Reshaping an antibody against a glutaredoxin family protein

The surface this antibody covered was mostly helical: two helices of a glutaredoxin family protein from Actinomycetes, plus nearby loops, where nonpolar side chains mingled with charged ones. All structures here were computed, and every outcome rests on a predicted interface, with no affinity measured.

Target sequence: MVEITLIAKPGCHLCDEARPIVERVVAGFDGVAMTEVSILDDPALEARWADDIPVVLIDGRPHSSWRVDPEKLADRIRSRLTA

Starting antibody Fv: VH: EVQLQESGPSLVKPSQTLSLTCSVTGDSITNSESSWIRKFPGNKLEYMGYIDYDGSTKYHPSLKSRISITRDTSKNQYYLQLNSVTTEDTATYYCARRGGSYWGQGTSVTVSS VL: DIVLTQSPATLSVTPGDSVSLSCRASQSVLGLLHWYQQKSHESPRLLIKYASLLESGIPSRFSGSGSGTDFTLSINSVETEDFGMYFCQQFLRFPYTFGGGTKLEIK

Computed backbone of the complex, before any changes:
């Protein structure tokens, strides 16, 4: 199971653009789970990530910030699923 | 509200450089990607490339040797430069932003001697 | 490059008809496909994002479905203002590409 985390906040324009991209890419693979967390709900996330949102983590590790490239995300997920 | 407007010459001679400007109001060009798309005679659309919020660029491989997309954030404008044009570059040129949510009105460019 | 093939090339209908337009990709684009309308002498207008999400301000008679390689734009009860060109666009893999279009015209 590959875990995708989108770190975002309400009212974040870049986050609203990234969310549907991540959702559509993740939906194209079996064995992938996605969660979204808000920096407003966790002071530790805000302290670490507030200037970088939206952040995509793959299995807890940073993959991208600000802009999501769907091709790179899909390629990384595919790589993780075959490893 | 957000508006995009293309400007530039309507006629360019072969081998010259086509230069177009997209003027953006109602949103900062640093908030999203800024792209150029052209429509050839016969209704064929081509995504030429973009300049992203951070100034990085991506160009269609067939154009990469002669295209440049740049911006001036103080004027909230971004630009297309296409070198060494031929009649095959005759098209309507559009600027577009935010994944196609906003388009300019288009500017018709004819490449002819 | 990912080729998008739209069919039919032309669709002649009477206002009030319901129609479906097809877009097929040469390889999977997952759900990363947009639909545009372009009327004569106008710029493209985004209708559907990400295969199925209706853009703000677009009438609810428009809907989109599909994923992977097969996508459909549906118009429930065509109105006279709907006649024009319809294009699909993929944005999974650069260069991003458009379909050849479907012309929706009055019968």
């Amino acid at each position: 199971m590959v875990e995708i985390t989108l770190i975002a906040k309400p009212g974040c324009h870049l986050c609203d653009e990234a969310r549907p991209i991540v959702e559509r890419v993740v939906a194209g693979f079996d064995g992938v789970a996605m969660t979204e967390v808000s920096i407003l709900d966790d002071p530790a996330l805000e302290a670490r990530w507030a200037d970088d949102i939206p952040v995509v983590l793959i299995d807890g590790r940073p993959h991208s910030s600000w802009r999501v490239d769907p091709e790179k995300l899909a390629d990384r997920i595919r790589s993780r699923l075959t490893a | 509200e957000v508006q995009l407007q293309e400007s530039g010459p309507s006629l360019v001679k072969p081998s010259q450089t086509l230069s177009l400007t997209c003027s953006v109001t109602g949103d900062s060009i640093t908030n999203s990607e800024s792209s150029w798309i052209r429509k050839f005679p016969g209704n064929k659309l081509e995504y030429m490339g973009y300049i992203d919020y951070d100034g990085s660029t991506k160009y269609h491989p067939s154009l990469k040797s002669r295209i440049s997309i740049t911006r001036d954030t103080s004027k909230n404008q971004y630009y297309l430069q296409l070198n060494s044009v031929t009649t095959e570059d005759t098209a309507t040129y559009y600027c577009a932003r935010r994944g196609g949510s906003y388009w300019g009105q288009g500017t018709s460019v004819t490449v002819s001697s | 490059d990912i080729v998008l093939t739209q069919s039919p090339a032309t669709l002649s209908v009477t206002p009030g008809d319901s129609v479906s337009l097809s877009c097929r990709a040469s390889q999977s684009v997952l759900g990363l496909l947009h639909w545009y309308q372009q009327k004569s002498h106008e710029s493209p207008r985004l209708l559907i994002k990400y295969a199925s999400l209706l853009e703000s301000g677009i009438p609810s008679r428009f809907s989109g479905s599909g994923s992977g390689t097969d996508f459909t734009l549906s118009i429930n009860s065509v109105e006279t203002e709907d006649f024009g060109m319809y294009f699909c666009q993929q944005f999974l893999r650069f260069p991003y590409t458009f379909g050849g279009g479907t012309k929706l015209e009055i019968k």

H: and L: mark the antibody's heavy and light chains, each numbered sequentially, and unprefixed residues belong to the target. Each step made one swap in the baseline, the best design up to that point.

The first step changed H:Asp52 to Asn, and the predicted effect on binding was strongly unfavorable. In CDR-H2, the aspartate had formed a salt bridge with Arg67, on a target loop. Asparagine is similar in shape but uncharged, so losing that attraction may explain why the variant could not be placed reliably. The baseline stood.

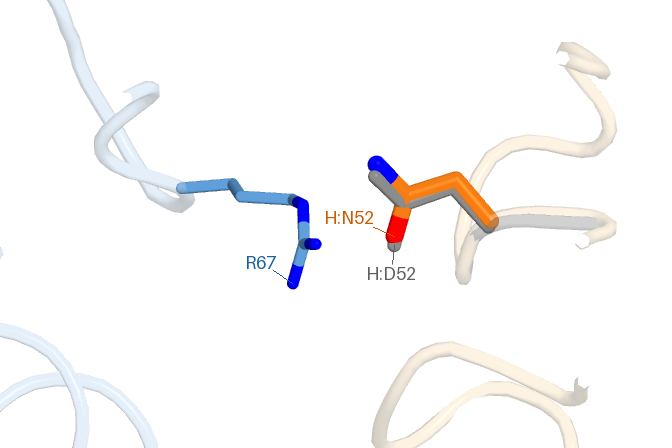
H:Asp52 to Asn overlaid on the earlier pose, with the old side chain in gray, the new one in orange and the target's Arg67 in blue. These views use one predicted model apiece and draw its polar contacts as dashes; a bond that most other predictions lack is treated as absent in the text.

Judged against the baseline, L:Gly31 to Ile greatly diminished predicted binding and was dropped. This CDR-L1 glycine had only grazed Arg24, and with isoleucine no dependable complex emerged. Perhaps the loop lacked room for a side chain, or needed a backbone shape that glycine adopts easily.

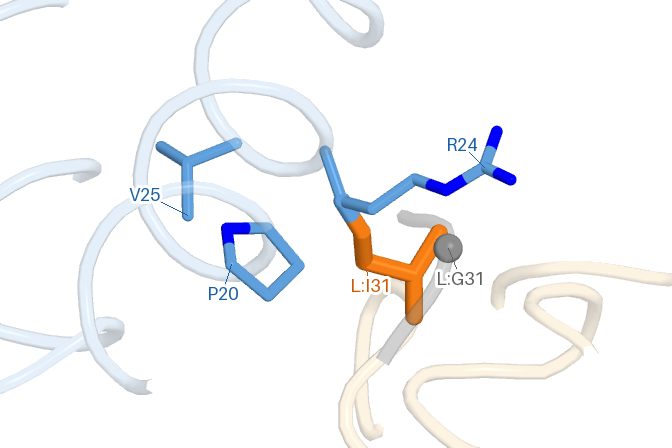
L:Gly31 to Ile, with Pro20, Arg24 and Val25.

With L:Leu53 to Glu, predicted binding moved neither up nor down, so leucine stayed. In CDR-L2 it had brushed Pro20 and Arg24, while glutamate brushed only Arg24, forming no salt bridge. Elsewhere, H:Ser32 gained a hydrogen bond to Glu17, H:Tyr53 settled against Leu14 and L:Leu92 against Glu71. However, L:Tyr50 left Ile21 and L:Ser52 lost its hydrogen bond to Arg24. The changes may have cancelled out.

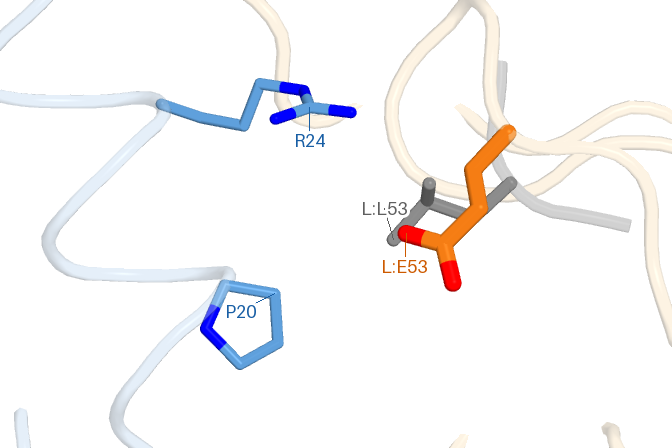
L:Leu53 to Glu, with Pro20 and Arg24.

The L:Phe94 to Arg variant was expected to bind more tightly than the baseline, and replaced it. The CDR-L3 phenylalanine had made only glancing contact with Glu71. Arginine formed salt bridges with Asp69 and Glu71, plus a backbone hydrogen bond to Glu71. A long, positive side chain apparently suited this acidic spot, where the loop leads into a helix.

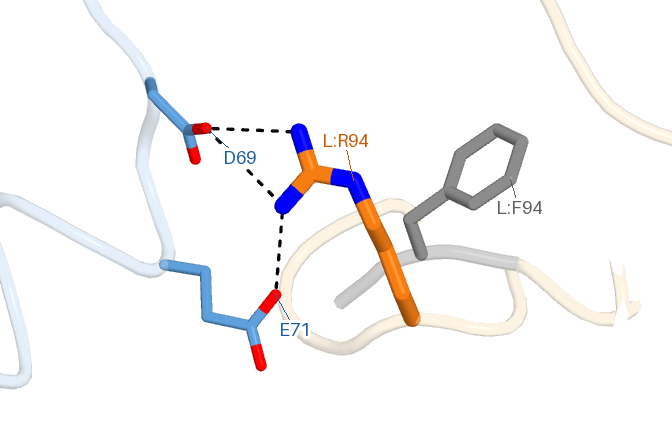
L:Phe94 to Arg, with Asp69 and Glu71.

Predicted affinity was roughly retained after H:Arg98 to Leu, which was not carried forward. From CDR-H3, arginine had offered a hydrogen bond to His13 and a salt bridge to Glu17, whereas leucine scarcely reached Glu17. Those polar contacts seemed to add little, possibly because water competes well for such groups.

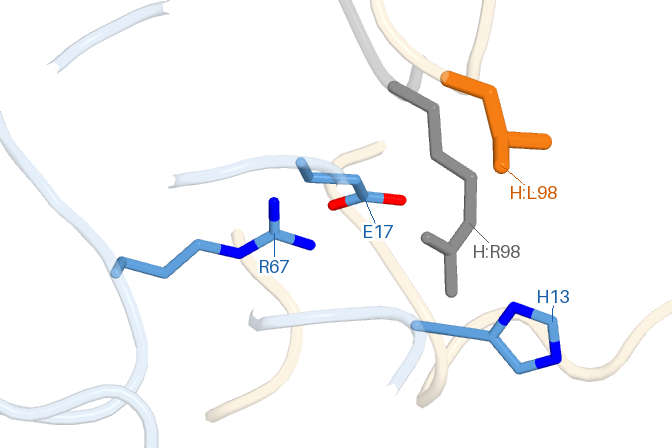
H:Arg98 to Leu, with His13, Glu17 and Arg67.

Following L:Gly31 to Ser, the modelled complex showed badly impaired binding, and glycine stayed. Serine grazed Arg24 just as glycine had, but L:Tyr50 lost its backbone hydrogen bond to that residue. Since a small polar side chain and a bulky nonpolar one both fared poorly, the position probably needed glycine's flexibility or minimal size.

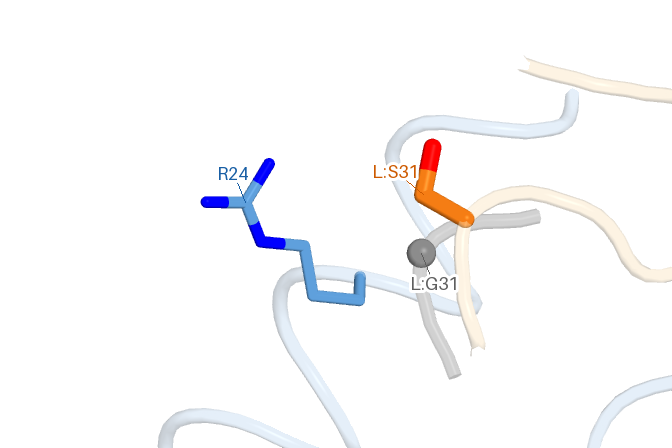
L:Gly31 to Ser, with Arg24.

The computed call on L:Leu92 to Val was strongly unfavorable, leaving the baseline in place. This CDR-L3 leucine had rested against Pro70, and the valine variant found no trustworthy pose. Valine is also nonpolar, but it is shorter and branches closer to the backbone, so it may have been unable to cover the proline ring.

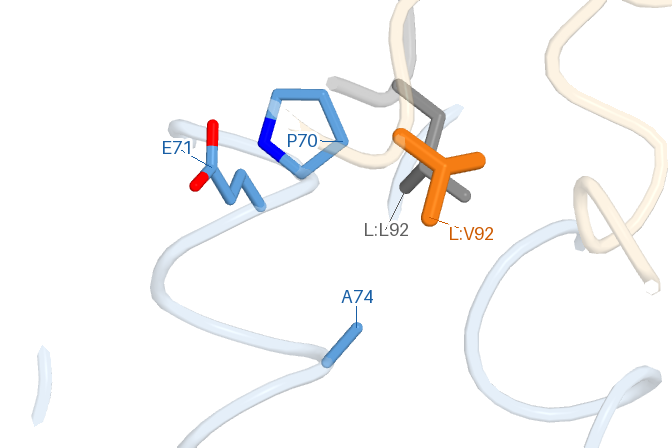
L:Leu92 to Val, with Pro70, Glu71 and Ala74.

Compared with the baseline, L:Arg93 to Gly reduced predicted binding and was set aside. The CDR-L3 arginine had lain along Glu71 and formed salt bridges with Glu71 and Asp75, despite the like charge of Arg78 nearby. Glycine kept only a faint touch on Glu71. L:Leu92 gained packing there, but L:Arg94 lost its backbone hydrogen bond to Glu71 and L:Leu30 came away from Gly28. Arginine's attractions evidently outweighed any repulsion.

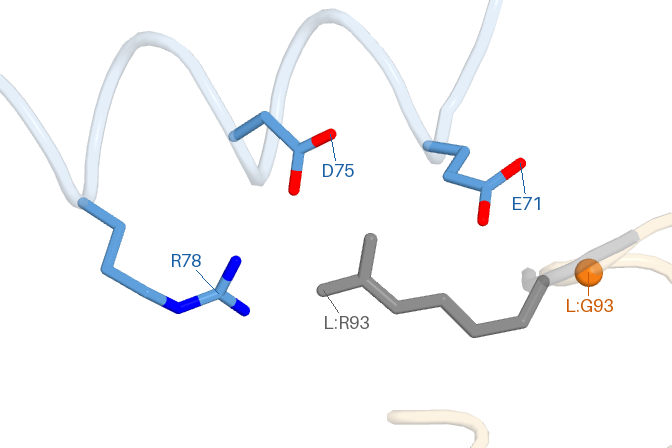
L:Arg93 to Gly, with Glu71, Asp75 and Arg78.

For L:Leu30 to Thr, predicted binding went up, and the variant became the baseline. Both residues sat against Val25 and Gly28 from CDR-L1, so the visible gains came elsewhere. L:Leu32 added packing on Val25, and L:Leu92 regained a backbone-to-backbone hydrogen bond with Glu71 that the starting design had made. The smaller threonine may have let the light chain seat more snugly.

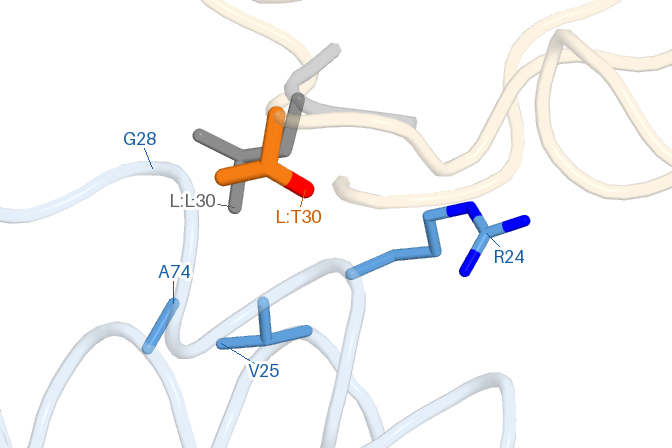
L:Leu30 to Thr, with Arg24, Val25, Gly28 and Ala74.

The L:Ser52 to Leu variant was predicted to bind far less tightly than the baseline and was discarded. The CDR-L2 serine had hydrogen bonded to Arg24, and with leucine the antibody's placement became uncertain. Leucine has no hydroxyl, but the bond had also vanished at little cost when L:Leu53 became Glu, so added bulk may have mattered too.

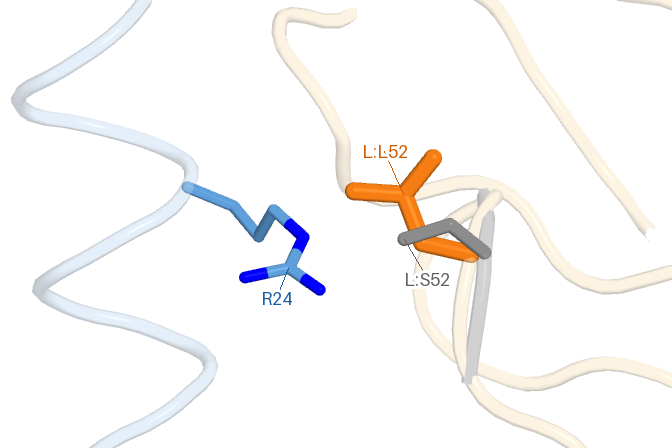
L:Ser52 to Leu overlaid on the earlier pose, with Arg24.

Predicted affinity fell sharply with L:Arg93 to Lys, so arginine remained. Its packing on Glu71 and salt bridges to Glu71 and Asp75 gave way to a model with no reliable pose. Charge alone was apparently insufficient, as lysine lacks arginine's reach and broad hydrogen-bonding tip. The contacts did not explain why lysine cost more than glycine had.

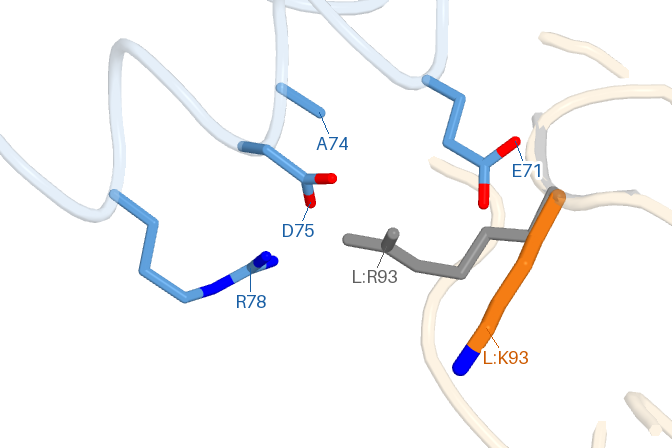
L:Arg93 to Lys overlaid on the earlier pose, with Glu71, Ala74, Asp75 and Arg78.

After L:Arg94 to His, the complex showed much weaker modelled binding, and the baseline held. The salt bridges to Asp69 and Glu71 and the backbone hydrogen bond disappeared, leaving histidine just skimming Glu71. Shorter and mostly uncharged at neutral pH, it seemed to share phenylalanine's inability to engage these acids.

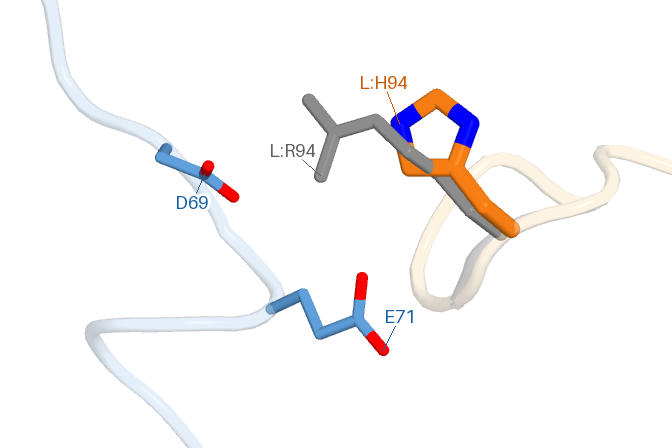
L:Arg94 to His, with Asp69 and Glu71.

The predicted effect of L:Phe91 to Ile was favorable, and it joined the baseline. Neither CDR-L3 side chain did more than brush Pro70, but L:Leu53 now packed against Pro20 and Arg24. The benefit was probably indirect, with removal of the ring perhaps letting the neighboring loops settle against the helix.

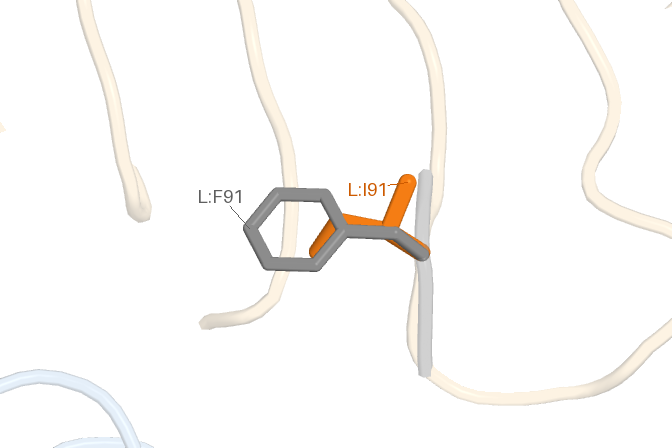
L:Phe91 to Ile, with no target residue close enough to be drawn.

Against that baseline, H:Tyr53 to Phe greatly weakened predicted binding and was not kept. The CDR-H2 tyrosine had leaned on Arg67, while the phenylalanine variant yielded no convincing pose. Only a hydroxyl was removed, and no hydrogen bond to the target had been seen from it, so the contacts left this drop unexplained.

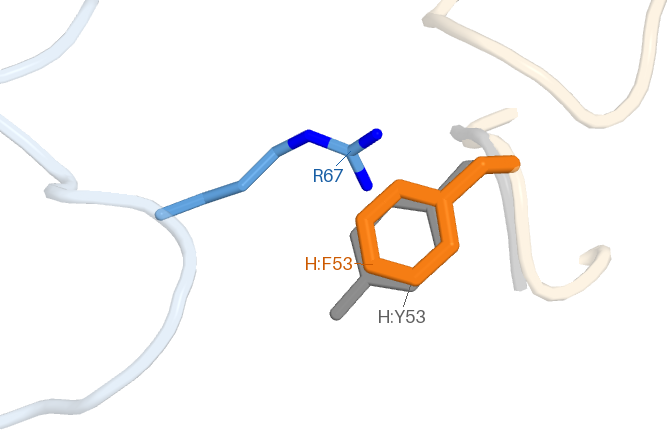
H:Tyr53 to Phe overlaid on the earlier pose, with Arg67.

With L:Leu32 to Val, predicted binding went steeply down, and leucine stayed. From CDR-L1, it had spanned Arg24, Val25 and Pro70, whereas valine held only Pro70. The shorter side chain seemed unable to bridge the two helices.

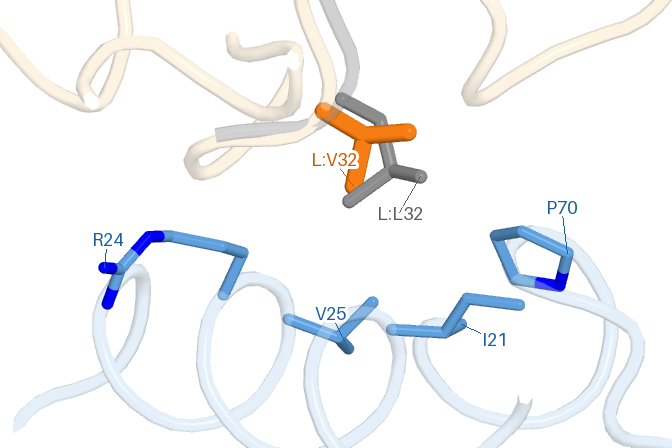
L:Leu32 to Val, with Ile21, Arg24, Val25 and Pro70.

The best design overall combined L:Phe94 to Arg, L:Leu30 to Thr and L:Phe91 to Ile. It was predicted to bind far better than the starting antibody, with a confidently modelled interface.

Final antibody Fv: VH: EVQLQESGPSLVKPSQTLSLTCSVTGDSITNSESSWIRKFPGNKLEYMGYIDYDGSTKYHPSLKSRISITRDTSKNQYYLQLNSVTTEDTATYYCARRGGSYWGQGTSVTVSS VL: DIVLTQSPATLSVTPGDSVSLSCRASQSVTGLLHWYQQKSHESPRLLIKYASLLESGIPSRFSGSGSGTDFTLSINSVETEDFGMYFCQQILRRPYTFGGGTKLEIK

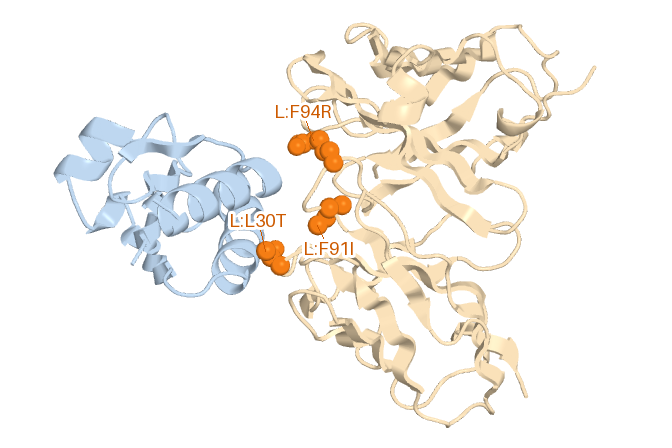
The final complex, with the target in pale blue, the antibody in pale orange and the side chains that differ from the start as orange spheres.

The predictions favored a binder whose light chain did most of the work. The patch of Pro20, Ile21, Arg24, Val25 and Pro70 wanted close nonpolar cover, supplied by L:Leu32, L:Leu92 and the ring of L:Tyr50, with valine a poor substitute for either leucine. The acidic run of Asp69, Glu71 and Asp75 wanted arginine at both L:93 and L:94. Around these anchors, compact residues were preferred: threonine at L:30, glycine at L:31, serine at L:52 and isoleucine at L:91.

On the heavy chain, the predictions favored keeping H:Tyr53 against Arg67 and an acid at H:52, although the latter's salt bridge was not among the final contacts. H:98 and L:53 each tolerated a very different residue. The swaps to avoid were those that added bulk beside Arg24, shortened the leucines on Pro70, or assumed that a close relative, such as lysine for arginine or phenylalanine for tyrosine, would do the same job.